Researcher: The target is a WG repeat protein from Bacteroidota: MKVKILIYLCLFVLTSNSLYAQYSYTMVNDSAGIYLTFEDFEAGKLTNGFKPYQKNYSLWPQGFFKNKDIELKTPDTSVIYRRSDIWGYTDHKGRLIRVFNDKHYKVLCDKGLIIYIIYSPTRTSYHFSKTLNDPINRLTKNNLAAIYIDNPDLLQRINSIKKKHWLTWDVKKESYFINELFLE

The starting design is a 65-residue minibinder: DKLKEFIELFNFEFRPDIFVMLYLISLIENTEKDSEDYDRYSETLEARTIEFLQDFARFLYRQSQ

A model of the two together, with the target as the first chain:
């Protein structure tokens, strides 16, 4: 094990408040909790809301490898929310997560095109939707072409950019390059 | 005492994330450099490291308030 690398990571993080401004992040609420429906999300109505990083509170999927449902732990209680029963949640670290087709999609950007990432322990994948209430699809040329078939000028602009550049972060606009094509 | 409390809060918030990153490091060390799995694990570790750094910076900011 490379303990030296872990030590350097910790020191880097302790000095790194300025990194926050230079990396992409989702919209972060000052409250964590459950959005039972999309309408509750639009209204800012959280079920069992609490402050992010509150001591002895956690809200995340159960376990690492087999968990499908969401567990809220508080000092007094533990509650399980089924993925089929909620629109999404803001976890105990303030990250917005949308639940769709039994999967947990972390929202990375909501400017013009909604960009998501799914983590599993050993892989990542990027996804998109038109809005936070529209179906989520894997971020590919074919899926973008299918969803935006009625906007050929937009599709031409998307196709003029290599896929590896779609998710280049624009610090000034706080969005990805592909998002900028959807804000026009 | 303040250091102990900070370490306890850190472990509560980040132990699962650190465990996954350590697990990925172990997988990378035991996977051939030319394989698709090596690239997949490395890409995942990079993404998770960036997320951890962002989350920890936010955690520090909130603790300073």
């Amino acid at each position: 094990m490379k303990v030296k690398i872990l030590i350097y990571l910790c020191l880097f993080v302790l000095t790194s408040n300025s990194l926050y401004a230079q990396y992409s992040y989702t919209m972060v609420n000052d409250s964590a909790g459950i959005y039972l429906t999309f309408e509750d999300f639009e209204a800012g109505k959280l079920t069992n809301g609490f402050k992010p990083y509150q001591k002895n509170y956690s809200l995340w999927p159960q376990g690492f490898f087999k968990n499908k449902d969401i567990e809220l732990k508080t000092p007094d209680t533990s509650v399980i929310y089924r993925r089929s029963d909620i629109w999404g949640y803001t976890d105990h670290k303030g990250r917005l997560i949308r639940v769709f087709n039994d999967k947990h999609y972390k929202v990375l950007c909501d400017k013009g095109l909604i960009i998501y990432i799914i983590y599993s322990p050993t892989r990542t994948s990027y996804h998109f939707s038109k809005t936070l209430n529209d179906p989520i699809n894997r971020l590919t040329k074919n899926n973008l072409a299918a969803i935006y078939i009625d906007n050929p000028d937009l599709l031409q602009r998307i196709n003029s950019i290599k896929k590896k550049h779609w998710l280049t972060w624009d610090v000034k606009k706080e969005s990805y390059f592909i998002n900028e094509l959807f804000l026009e | 005492d303040k250091l102990k409390e900070f370490i306890e809060l850190f472990n509560f918030e980040f132990r699962p994330d650190i465990f996954v990153m350590l697990y990925l490091i172990s997988l990378i060390e035991n996977t051939e450099k030319d394989s698709e799995d090596y690239d997949r694990y490395s890409e995942t570790l990079e993404a998770r490291t960036i997320e951890f750094l962002q989350d920890f910076a936010r955690f520090l900011y909130r603790q300073s308030q």

Where does it sit?

Modeller: Its two helices lie across target strands and loops, including the target's Y53, the basic K93, R95 and K106, and the stretch from Y119 to T124. All structures and binding outcomes here are predictions from a modelled interface, not measurements.

Researcher: What does L24K do in helix 1?

Modeller: Predicted binding is reduced. The leucine rests against target T122, and with lysine no reliable pose emerges. A charge probably suits this packing spot poorly.

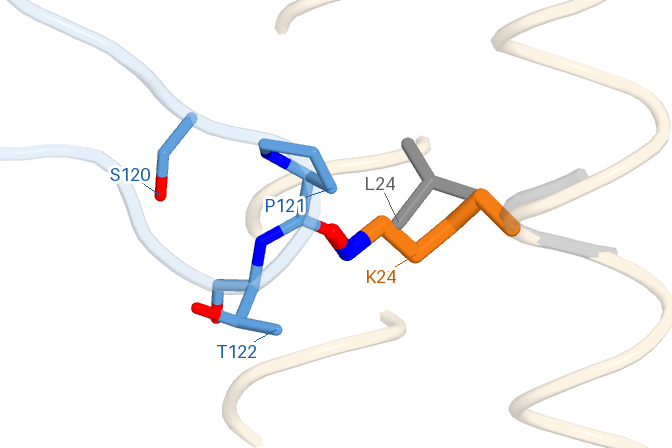
L24K near target S120, P121 and T122, with the old side chain gray, the new one orange and target residues blue. In every panel, a dashed line is a polar contact in that particular model; some don't hold up in repeat predictions, and the text doesn't count them.

Researcher: And Y23F, next door?

Modeller: Predicted binding is unchanged, so the start stays. Tyrosine packs against target F65, while phenylalanine only grazes target T122, suggesting that the hydroxyl and the F65 contact are dispensable.

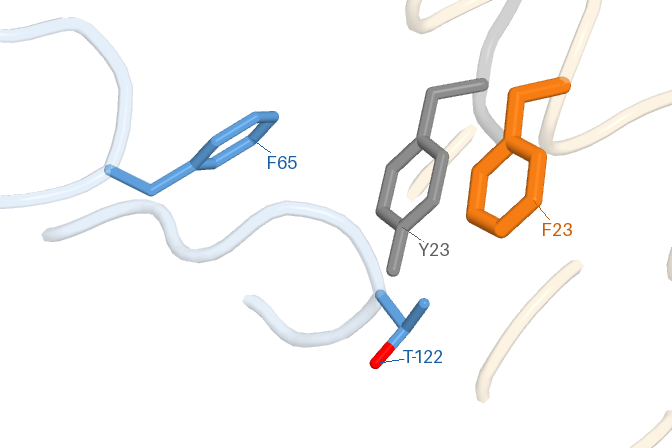
Y23F with target F65 and T122.

Researcher: What about R48W with F56V in helix 2?

Modeller: The pair is predicted to be harmless, but is not kept. Tryptophan preserves arginine's packing against target Y119 and its hydrogen bond to the S120 backbone, so the charge seems optional. The smaller valine loses phenylalanine's contact with target V13.

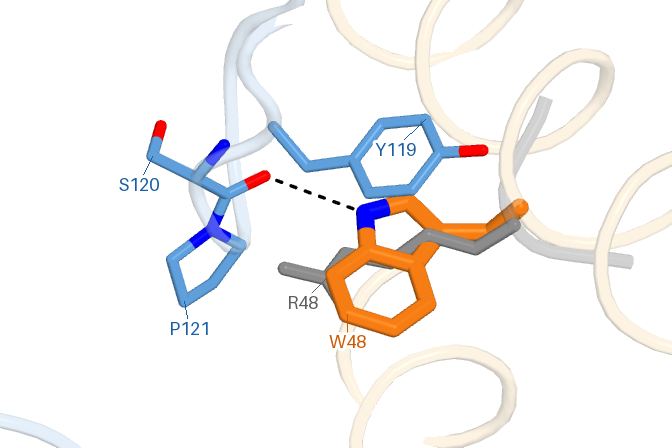
R48W with target Y119, S120 and P121.

Researcher: F19E with L27A?

Modeller: This is expected to be a weaker binder, and its placement is uncertain. Originally, binder F19 lies against target F64 and binder L27 brushes target T122. Trading aromatic packing for a charge is a plausible cause, though neither substitution is tested alone.

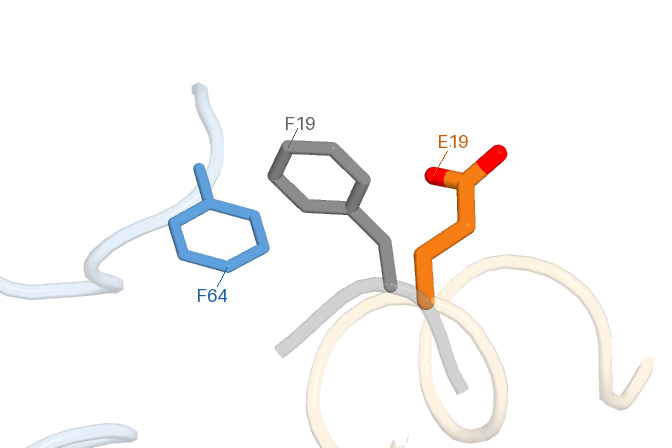
F19E with target F64.

Researcher: How do E29Y and L53Y fare?

Modeller: Predicted binding is about the same, and neither is retained. Position 29 has no lasting target contact either way. At 53, tyrosine keeps target F12, exchanges V13 for S16 and hydrogen-bonds to the T15 backbone, without evident benefit.

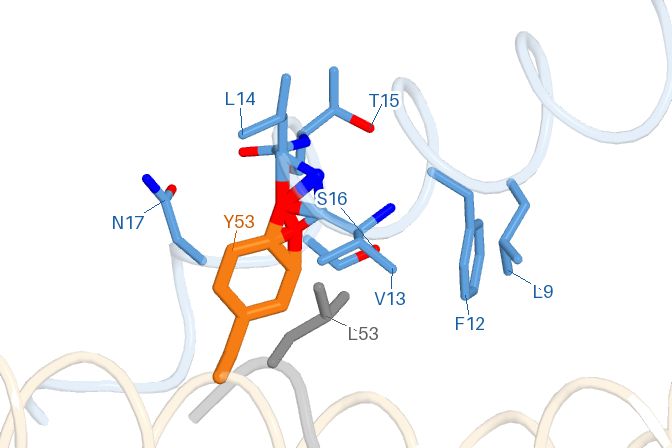
L53Y with target F12, V13, T15 and S16.

Researcher: And R48P with E51D?

Modeller: They are predicted to weaken binding, leaving no dependable pose. Binder R48 and E51 both lean on target Y119, and E51 forms salt bridges with target R95 and K106. Proline may distort helix 2, while the shorter aspartate may fall short of those partners.

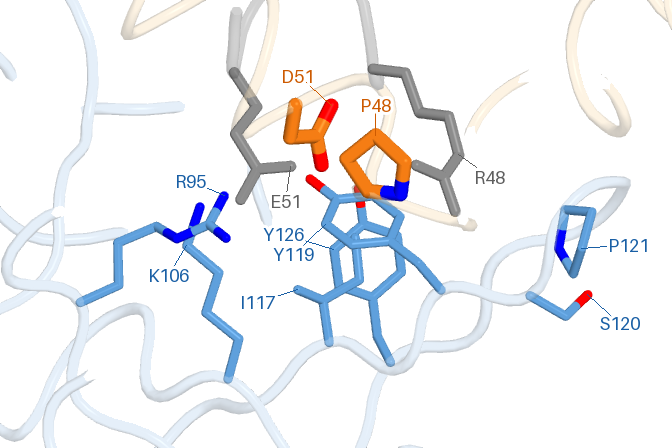
E51D and R48P laid onto the earlier design's pose, with target R95, K106, Y119 and S120.

Researcher: What happens with L27R and D55V?

Modeller: Predicted binding is unchanged, so the start remains the best design so far. Arginine loses the faint touch on target T122. Valine gives up the salt bridge to target R95 and the backbone hydrogen bond to Y53, packing against K93 instead. The pose shifts, which may compensate.

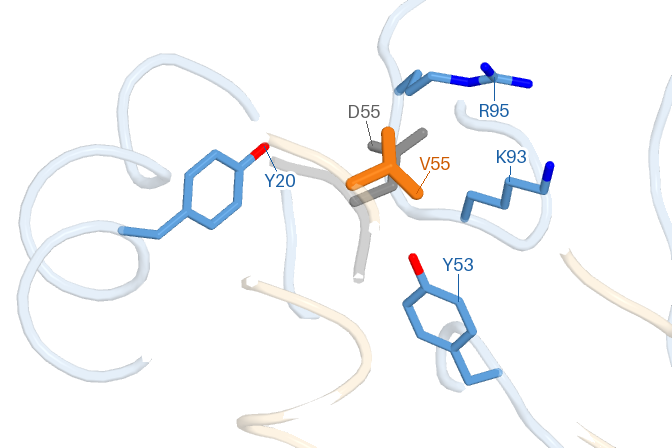
D55V with target Y53, K93 and R95.

Researcher: What about E13N alone?

Modeller: Predicted binding is improved, making this the best design so far. The shorter, neutral asparagine in helix 1 keeps the packing against target Y53 and the backbone hydrogen bond to K93, but loses the bond to H92 here. Binder F12 now meets target S58 and binder Q54 bonds to the target's Y23 backbone, while binder F56 leaves target V13. The gain may come from this resettling.

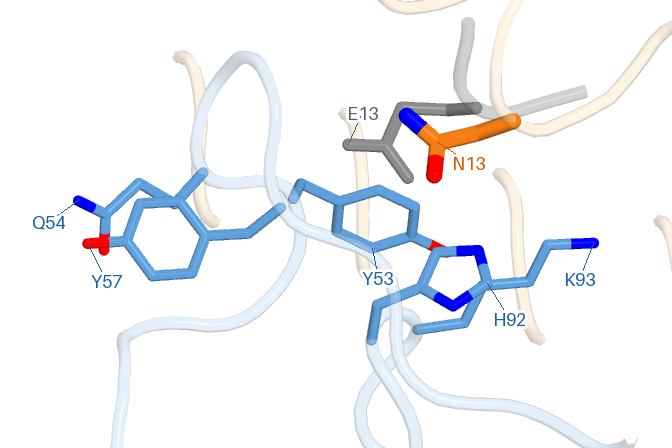
E13N with target Y53, H92 and K93.

Researcher: And adding R15M and I50K?

Modeller: The result is expected to be a stronger binder, and both carry forward. Neither position holds a steady target contact just before or after the change. Elsewhere, binder E8 gains a salt bridge with target K55 and binder Q54 leaves target Y23. The contacts do not clearly explain the gain.

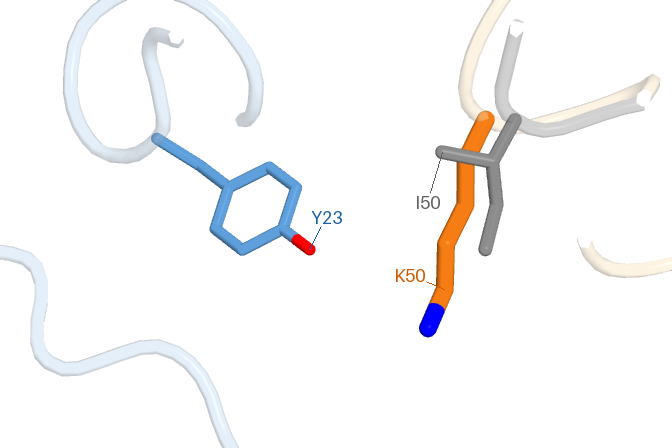
I50K with target Y23.

Researcher: T44D with D55E?

Modeller: Predicted binding is greatly reduced, with no trustworthy pose. Binder T44 in helix 2 nestles against target T122 to T124, hydrogen-bonding to their backbone. Aspartate cannot donate a hydrogen bond as threonine's hydroxyl can, and the longer glutamate at 55 may misplace the salt bridge to target R95. Either could contribute.

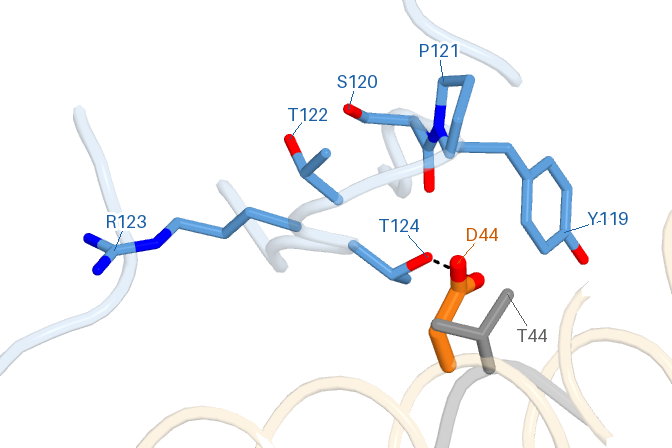
T44D with target T122, R123 and T124.

Researcher: What do L3F and R62E do?

Modeller: Together they are predicted to be helpful, and both are kept. Position 3 stays off the interface. At 62, arginine's contacts with target N29, D30, P52 and Y53 give way to a salt bridge with K51, so the reversed charge finds its own partner. Binder K50, E51 and Q54 also engage target Y25, which may matter as much.

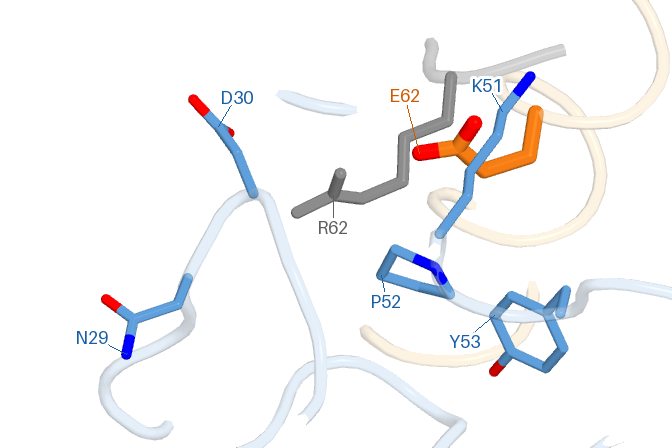
R62E with target N29, D30, K51, P52 and Y53.

Researcher: How about T44E with E46I?

Modeller: That variant is far less likely to bind, by the model. Glutamate loses threonine's hydrogen bonds to the target's T122 to T124 backbone, retaining only packing against T124. Binder V20 and L24 also lose target P121 and T122. Position 46 makes no steady contact, so 44 is the likelier cause.

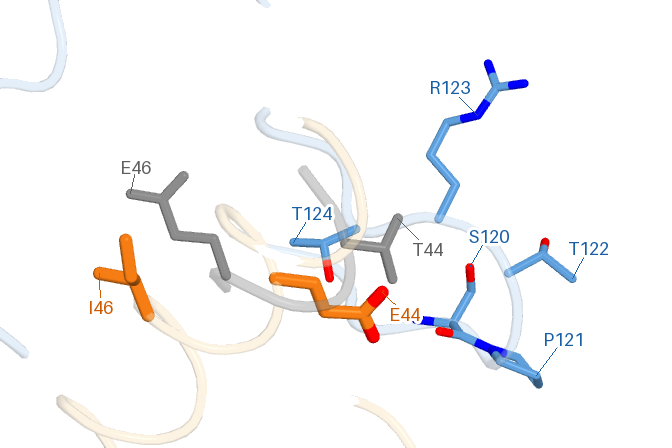
T44E and E46I with target S120 through T124.

Researcher: And T44I with F59D?

Modeller: These are predicted to weaken binding sharply, and the binder cannot be placed reliably. Isoleucine is branched like threonine but offers the target backbone no hydroxyl. Aspartate removes the ring that lies against target Y53. The trial cannot separate these effects.

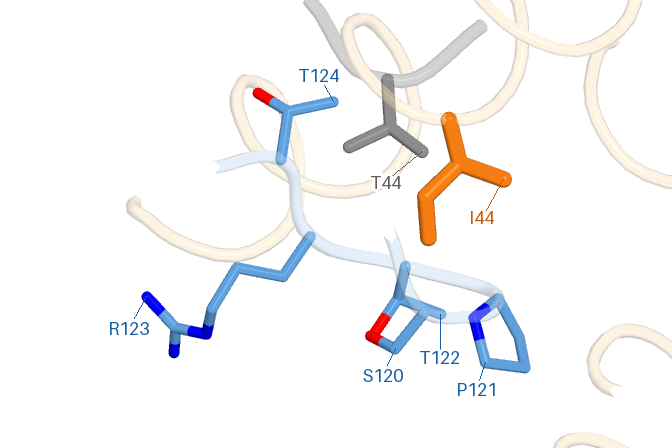
T44I laid onto the earlier design's pose, with target S120 through T124.

Researcher: D55N with Q63R?

Modeller: This is expected to be a much weaker binder. Neutral asparagine loses the salt bridge to target R95 and only skims Y53, K93 and R95, while arginine loses glutamine's slight touch on Y53. Charge may matter, but valine at 55 is tolerated in an earlier, shifted pose, so any need for it seems to depend on context.

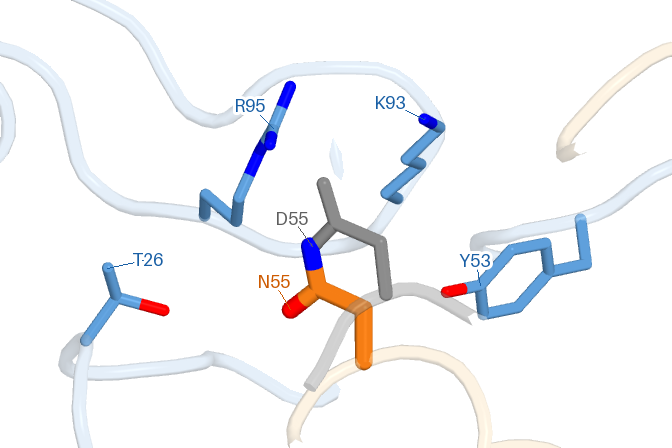
D55N with target Y53, K93 and R95.

Researcher: What about Q54Y and R58H?

Modeller: The pair is predicted to be harmful. Tyrosine keeps glutamine's bond to the target's T26 backbone but loses those to the T26 side chain and Y25 backbone. Histidine bonds to the target's K93 backbone instead of N29 and D30. Both rings still pack, but probably match these polar groups less well than the flexible originals.

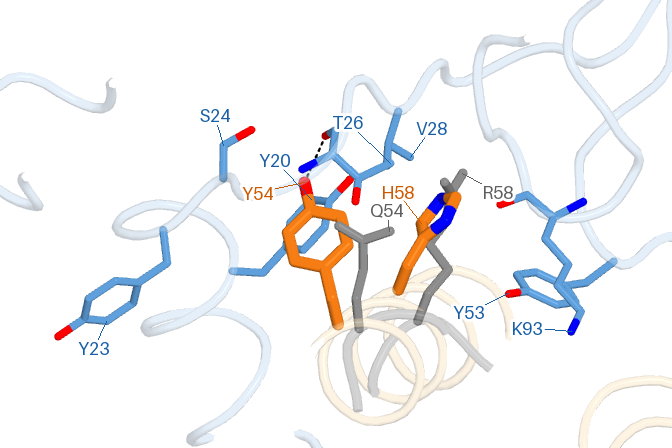
R58H and Q54Y with target Y20, T26, V28, Y53 and K93.

Researcher: And L53I with L60E?

Modeller: They are predicted to strengthen binding, and both are kept. Leucine 53 has no steady contact in the best design so far, whereas isoleucine meets target Y23, and binder Q54 adds packing against target V28. Position 60 stays out of contact. Added nonpolar packing may explain the gain, though neither substitution is isolated.

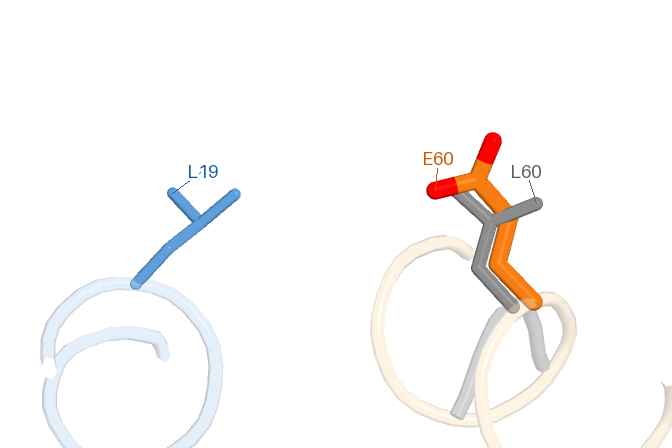
L60E with target L19.

Researcher: Which design ranks highest overall?

Modeller: The one carrying E13N, R15M, I50K, L3F, R62E, L53I and L60E. Its interface is confidently modelled, and its predicted binding is greatly improved over the start: DKFKEFIELFNFNFMPDIFVMLYLISLIENTEKDSEDYDRYSETLEARTKEFIQDFARFEYEQSQ

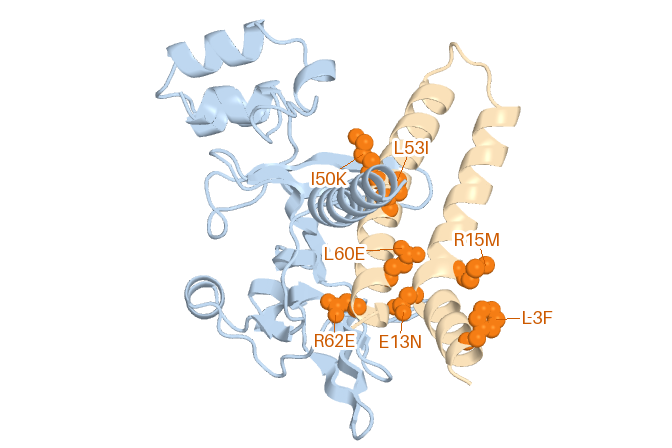
The whole final complex, with the target pale blue, the binder pale orange and side chains that differ from the start as orange spheres.

Researcher: What does this target want from a binder?

Modeller: The predictions favor an interface carried largely by helix 2. They favor a small hydroxyl-bearing threonine at 44 against the target's T122 to T124 backbone, and acids at 51 and 55 facing the target's R95 and K106 patch. Flexible hydrogen-bonding side chains suit 54 and 58, reaching target Y25, T26, N29 and D30. Nonpolar residues at 24, 53 and 59 cover target T122, Y23 and Y53, respectively. Asparagine is preferred to glutamate at 13, and glutamate fits at 62 beside target K51.

They disfavor lysine at 24 and every variant replacing T44. Judging from paired substitutions, they also argue against acids at 19 or 59, proline at 48, a shortened acid at 51, glutamate or asparagine at 55, and rings at 54 and 58.